The target was a cobalamin biosynthesis protein from uncultured Pelagimonas sp.

Target sequence: MERHPMKVVGVGYRSGAGMSALKDAVDTAGTGAEAIAVSDHKTDLAAVTDLATTLKIPLITVSQVDLEKQTTLTQSPRQQERFGVGSLAEAVALAAAGPNARLLGPRVISSCGMATAAFAEGHTP

Starting binder sequence: MSKEEYFEAYYRVARRNFGISKKEFKELMLEFAKEIGSNLEFKSDKDYVLFYTNLQKFVREVLKKRQ

Computed backbone of the complex, before any changes:
């Protein structure tokens, strides 16, 4: 069975962010996302749903439990230096990309400041 | 994307995230649809995305109770 890495873009955003802010952050952060990830605590999904529809990729929600697991996994000195533990966009991307996920670049903030994005890629066992 | 394409895309997410079979995912999808009164006939791509996004939360809660 051949499984290839899943590339995921994790996003964060302030209330009222439009799809254009999300797209700006995502386009700046990278290319080729196979899914968008967002925290399951977000209650306003309109803009991110529009983006997922536009990109024709699934939208993944990430539970608080899974986010906390990512924080624990990235607290090693080397991982903390590489990943940064305070970024929600990075944490949701790592969680959604699966086990052995790694960030493909730093967190990006949209030009308007309302949206953030980060890319991660993972492997299934 | 077609109705079938949405199902397959979100099944791959569910398999990766929850380790469930396609059969189990479909059964949970149908159970969720009954619970919310959906006939699975959506008018837009946005409706599909919202349905499957909420389904992920439902599946997570169901699997949590089985543990």
């Amino acid at each position: 069975m051949e499984r290839h890495p899943m590339k995921v873009v994790g996003v964060g955003y302030r209330s009222g962010a439009g799809m254009s802010a999300l797209k700006d952050a995502v386009d700046t952060a990278g290319t080729g996302a196979e899914a968008i990830a967002v925290s399951d605590h977000k209650t306003d999904l309109a803009a991110v749903t529009d983006l997922a529809t536009t990109l024709k990729i699934p939208l993944i929600t990430v539970s608080q439990v899974d986010l906390e697991k990512q924080t624990t996994l990235t607290q090693s000195p080397r991982q903390q230096e590489r990943f940064g533990v305070g970024s929600l966009a990075e944490a949701v991307a790592l969680a959604a990309a699966g086990p052995n996920a790694r960030l493909l670049g730093p967190r990006v903030i949209s030009s308007c400041g309302m949206a953030t994005a980060a890319f991660a890629e993972g492997h299934t066992p | 994307m077609s109705k079938e394409e949405y199902f397959e895309a979100y099944y791959r997410v569910a398999r990766r995230n929850f380790g469930i079979s396609k059969k189990e995912f479909k059964e949970l999808m149908l159970e969720f649809a009954k619970e919310i009164g959906s006939n699975l006939e959506f008018k837009s791509d946005k409706d599909y995305v919202l349905f499957y996004t909420n389904l992920q939360k439902f599946v997570r809660e169901v699997l949590k109770k089985r543990q």

All structures and binding effects described here were predicted by computation, not measured in experiments.

The first candidate, V49Q/L50S, scored about level with the starting design. In binder helix 3, V49 had rested against target T49 and L59. Glutamine touched target T49 and A52 and hydrogen-bonded to the backbone of A52 and I57, while serine gave up most of the leucine's contact with T49. Gains and losses may have cancelled. Only improvements were carried forward, so the starting design remained the best design so far.

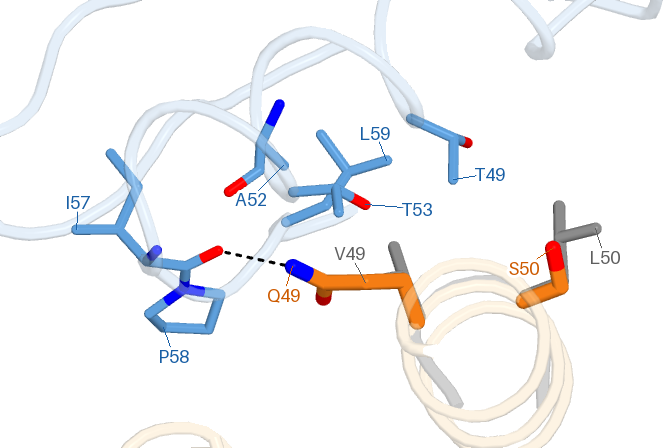
V49Q/L50S is shown with old side chains in gray, new ones in orange, and target residues including T49, A52, I57 and L59 in blue. Dashes in these pictures mark polar contacts in a single prediction; the discussion ignores those that don't recur across predictions.

L50M/Q56E came out far behind in the prediction. Binder L50 had touched target T49, and Q56 had hydrogen-bonded to the target backbone at L59 and T61, but the mutant could not be placed reliably. Glutamate lacks glutamine's hydrogen-bond donor, a plausible cause, although the two mutations were not tested separately.

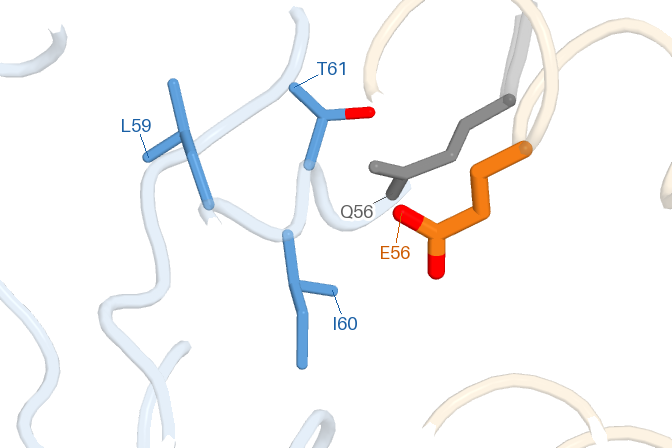
Q56E is shown with target L59, I60 and T61.

D45W underperformed the starting design badly in silico. The aspartate in helix 3 had lain against target T53, whereas tryptophan met target K56. The binder shifted, and despite some new contacts, its M1, V13 and R16 parted from target K56, P58 and M6, respectively. The large ring probably did not fit the original arrangement.

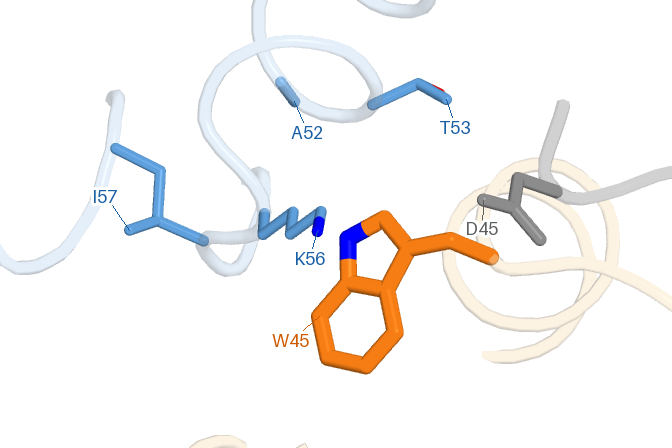
D45W is shown with target A52, T53, K56 and I57.

D45F also scored far below the starting design. Phenylalanine stayed against target T53, but binder V13 lost target P58 as Y6 gained it, and binder R60 lost its hydrogen bond to the target T61 backbone. Both aromatic replacements thus seemed to disturb distant parts of the interface.

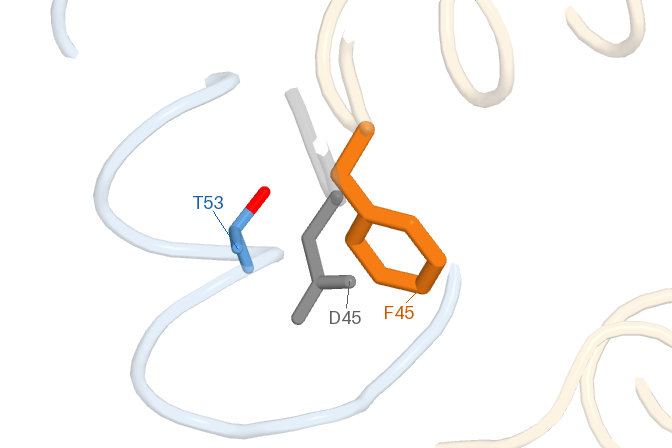
D45F is shown beside target T53.

With Y10H, the modelled interface deteriorated sharply. Tyrosine in helix 1 had lain against target P58 and hydrogen-bonded to the L59 backbone. Histidine kept only the packing, presumably being too short to make the bond. Binder Q56 also lost its bond to the target T61 backbone, and R60 switched its salt bridge from target D40 to D66.

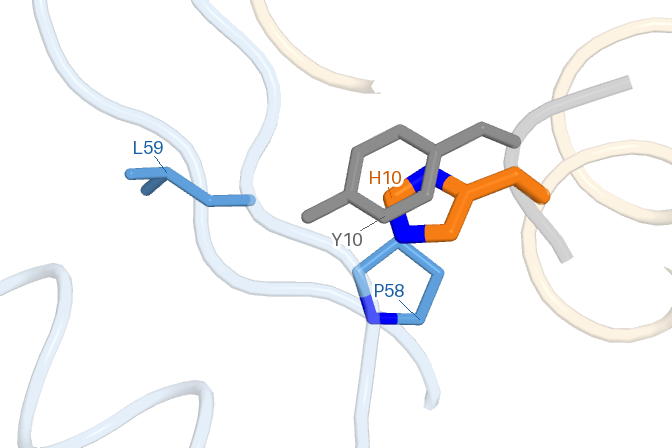
Y10H is shown with target P58 and L59.

D45S left the prediction essentially unchanged and was not kept. Serine only grazed target T53, so the aspartate's packing there appeared dispensable. This suggested that tryptophan and phenylalanine had suffered from their bulk more than from the loss of charge.

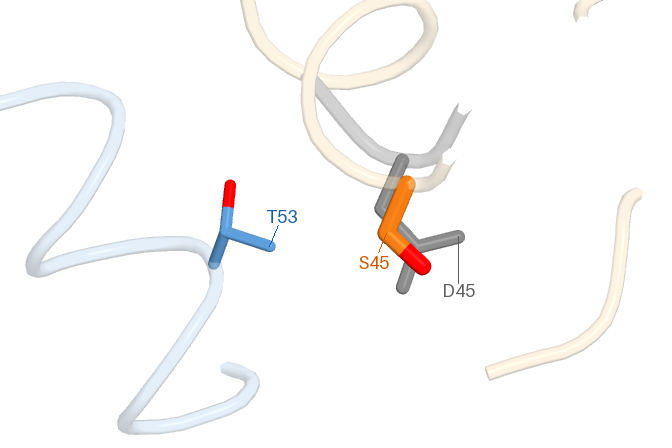
D45S is shown beside target T53.

K46I was expected to be a much weaker binder than the starting design. The lysine in helix 3 had leaned on target T49, and with isoleucine no dependable binding arrangement emerged. A flexible, positive side chain may suit this polar patch, next to target D50, better than a branched hydrocarbon.

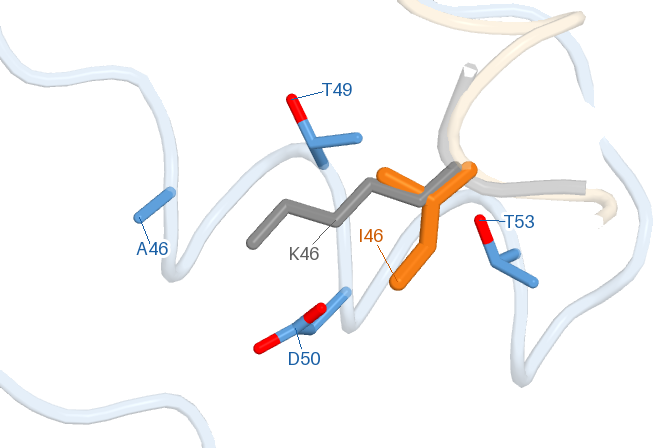
K46I is shown with target A46, T49, D50 and T53.

V13P came out ahead in the prediction and became the best design so far. Valine in helix 1 had touched target P58 and I60, and proline retained only I60. Nearby, however, binder R12 gained packing against target M6 and a salt bridge to E34, and binder R15 paired with target E2. Binder D45 left target T53. Proline often bends a helix, and here it may have brought the arginines closer to their partners.

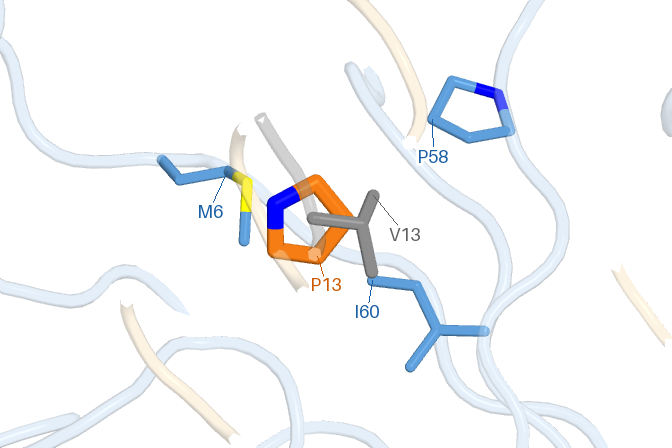
V13P is shown with target M6, P58 and I60.

Added to the V13P design, M1K/K57E scored far below it. Lysine at position 1 touched target K56, as methionine had. In helix 3, K57 had only brushed target D40; glutamate hydrogen-bonded to target T61 but brought a negative charge close to D40. The salt bridge from binder R15 to target E2 also disappeared. Repulsion was a likely contributor, though neither mutation was tested alone.

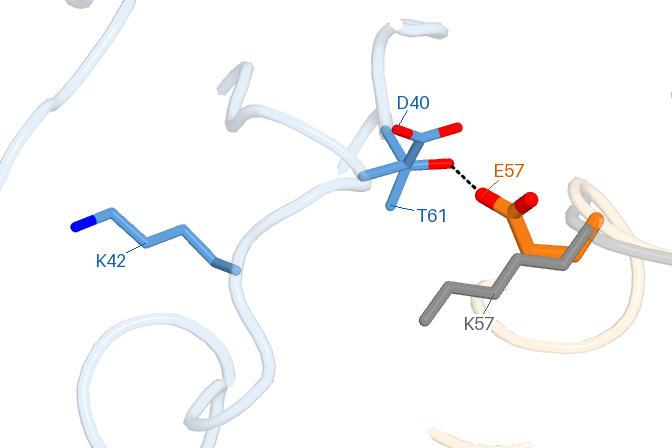
K57E is shown with target D40, K42 and T61.

Y10K/D45W greatly underperformed the best design so far in silico. Binder Y10 had engaged target P58 and L59, and D45 by now had a salt bridge to target K56. The mutant's position on the target was too uncertain to assign contacts, but the outcome agreed with the earlier results for Y10H and D45W.

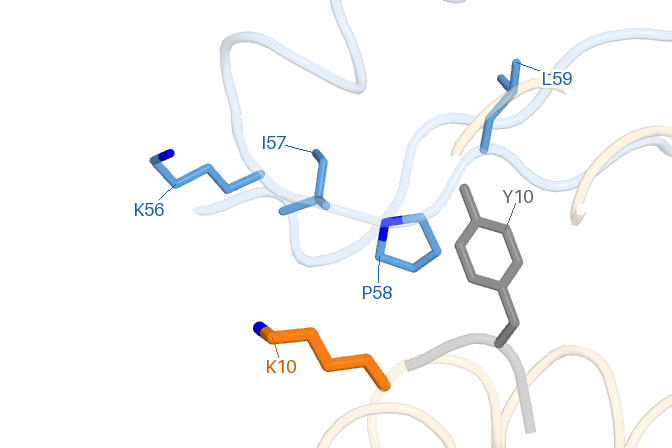
Y10K is overlaid on the earlier design's pose, with target K56, I57, P58 and L59.

A9L came out about even with the best design so far and was set aside. Alanine in helix 1 had scarcely reached target P58, whereas leucine lay against both I57 and P58. Other contacts were traded, with binder R12 losing target M6 and R15 losing target E2, which may have offset the added packing.

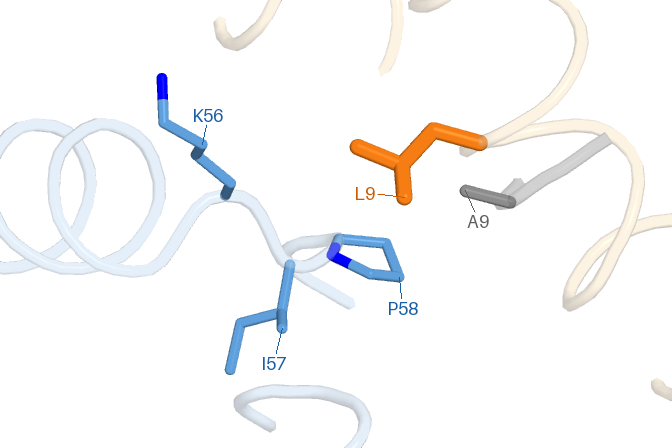
A9L is shown with target K56, I57 and P58.

R15K was expected to be a weaker binder than the best design so far. Arginine in helix 1 had packed against target E2 and formed a salt bridge with it, but lysine found no lasting partner. Charge alone was apparently insufficient; arginine's longer reach and broad guanidinium group probably mattered.

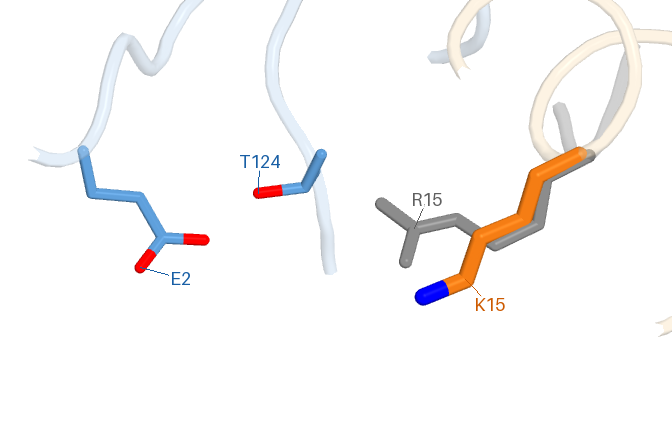
R15K is shown with target E2 and T124.

K46L/Q56R fell far behind in the prediction. Binder K46 had packed against target T49 and paired with D50, while binder Q56 had touched target I60 and hydrogen-bonded to L59 and T61. No trustworthy complex emerged for the mutant. Losing the salt bridge or crowding the target strand with arginine could each have been responsible.

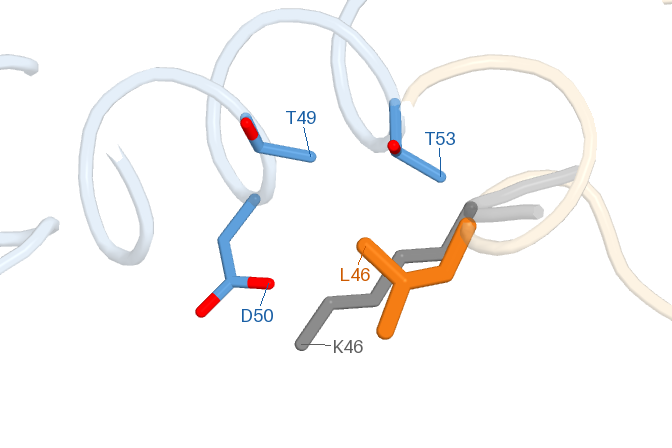
K46L is shown with target T49, D50 and T53.

With N17Q/L50I, the modelled interface improved, and both mutations joined V13P in the best design so far. Asparagine in helix 1 had only skimmed target I60, A95 and A96. Glutamine, one methylene longer, hydrogen-bonded to the target T61 backbone. Isoleucine made less contact with target T49 than leucine had, so the new bond seemed the likelier explanation, although no candidate isolated it.

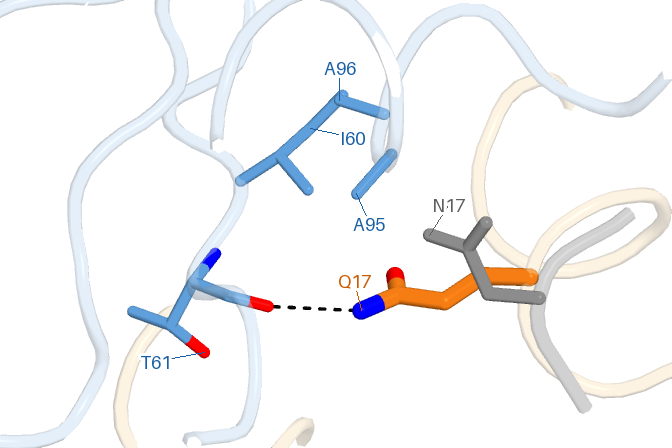
N17Q is shown with target I60, T61, A95 and A96.

R16F scored on a par with this new design and was not retained. Both side chains reached from helix 1 to target M6 and T124, with phenylalanine exchanging target P99 for G122 and H123. Elsewhere, helix 1 gained contacts while helix 3 lost some. A positive charge did not appear essential at position 16.

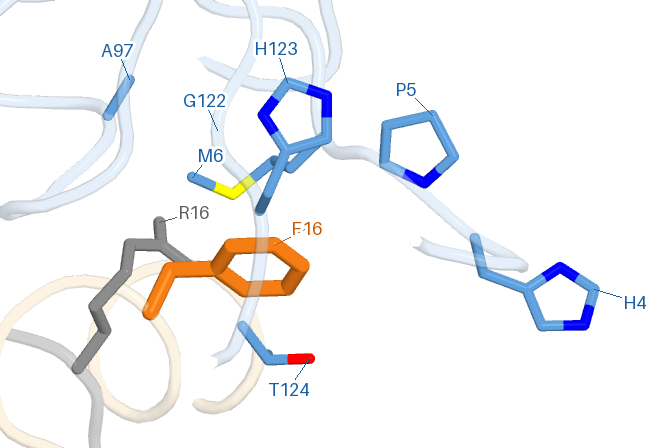
R16F is shown with target residues including M6, G122, H123 and T124.

Y10M/R16L scored far below the best design so far. Methionine maintained neither the tyrosine's packing against target P58 nor its bond to the L59 backbone. Leucine, like arginine, still touched target M6 and T124, while the contacts of helix 3 rearranged. Given Y10H and R16F, losing the tyrosine was the more probable cause, though leucine may have contributed.

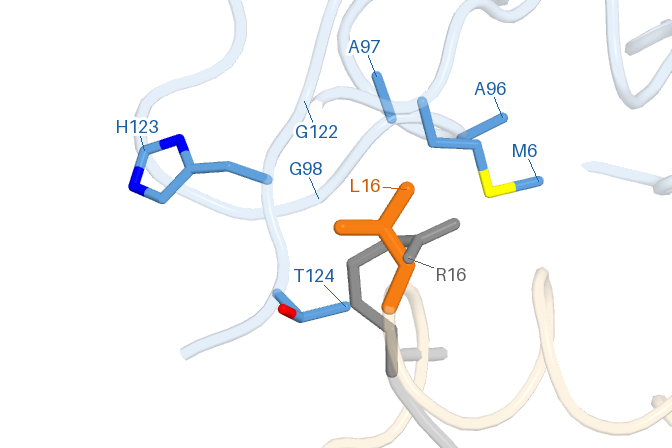
R16L is shown with target residues including M6, A97, H123 and T124.

Y6W/V49I outperformed the best design so far in silico, and both mutations were kept. Y6 in helix 1 had made no persistent contact, whereas tryptophan spread across target K56, I57 and P58. In helix 3, isoleucine preserved the valine's contacts with target T53 and L59 and exchanged T49 for A52. Binder A9 and Y10 also gained packing against target P58 and I60, respectively. The larger side chains probably covered this hydrophobic stretch more fully, but their separate shares were unknown.

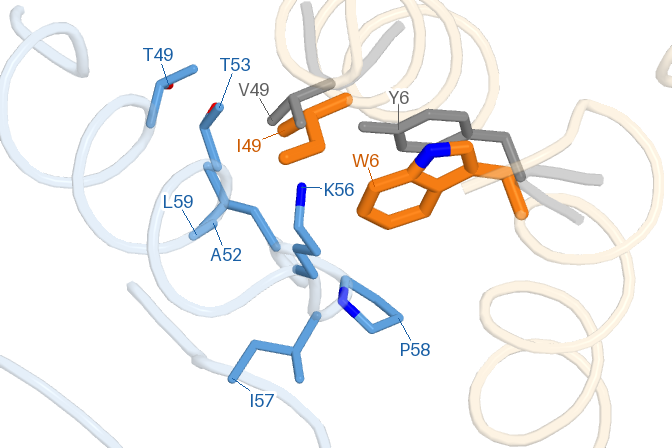
Y6W/V49I is shown with target residues including A52, T53, K56, I57, P58 and L59.

The best design overall carried Y6W/V13P/N17Q/V49I/L50I. It came out far ahead of the starting design in the prediction, and its interface was modelled with confidence.

Final binder sequence: MSKEEWFEAYYRPARRQFGISKKEFKELMLEFAKEIGSNLEFKSDKDYIIFYTNLQKFVREVLKKRQ

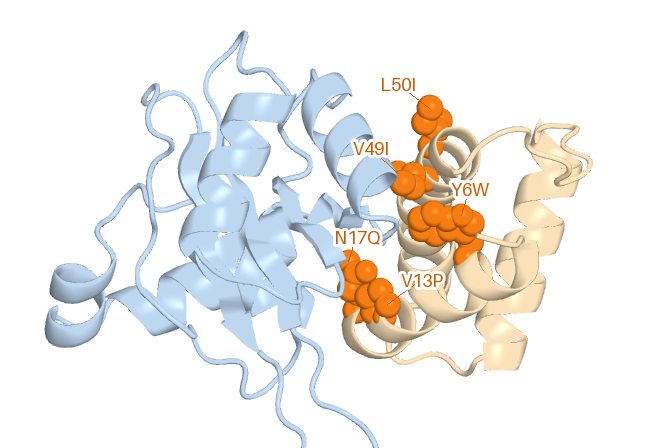
The final complex is shown with the target in pale blue, the binder in pale orange, and side chains that differ from the start as orange spheres.

The predictions favored a binder that covered target I57 to T61 with nonpolar surface while hydrogen-bonding to its backbone. Binder Y10, Q17, Q56 and R60 supplied those bonds, and W6, Y10, P13 and I49 supplied much of the packing. Around this core, they favored complementary charges, with binder R12 facing target E34 and binder K46 facing target D50. Proline was preferred to valine at binder position 13, and arginine to lysine at 15, although R15's salt bridge was absent from the final model.

The predictions argued against replacing binder Y10 or putting a bulky aromatic at position 45, where a small polar side chain sufficed. They also disfavored a hydrophobic residue at 46 and, on the evidence of paired mutations only, a charged residue at 56 or an acidic one at 57, beside target D40. Extra contact at one position did not by itself improve the prediction; the favored mutations also left the hydrogen bonds to the target strand in place.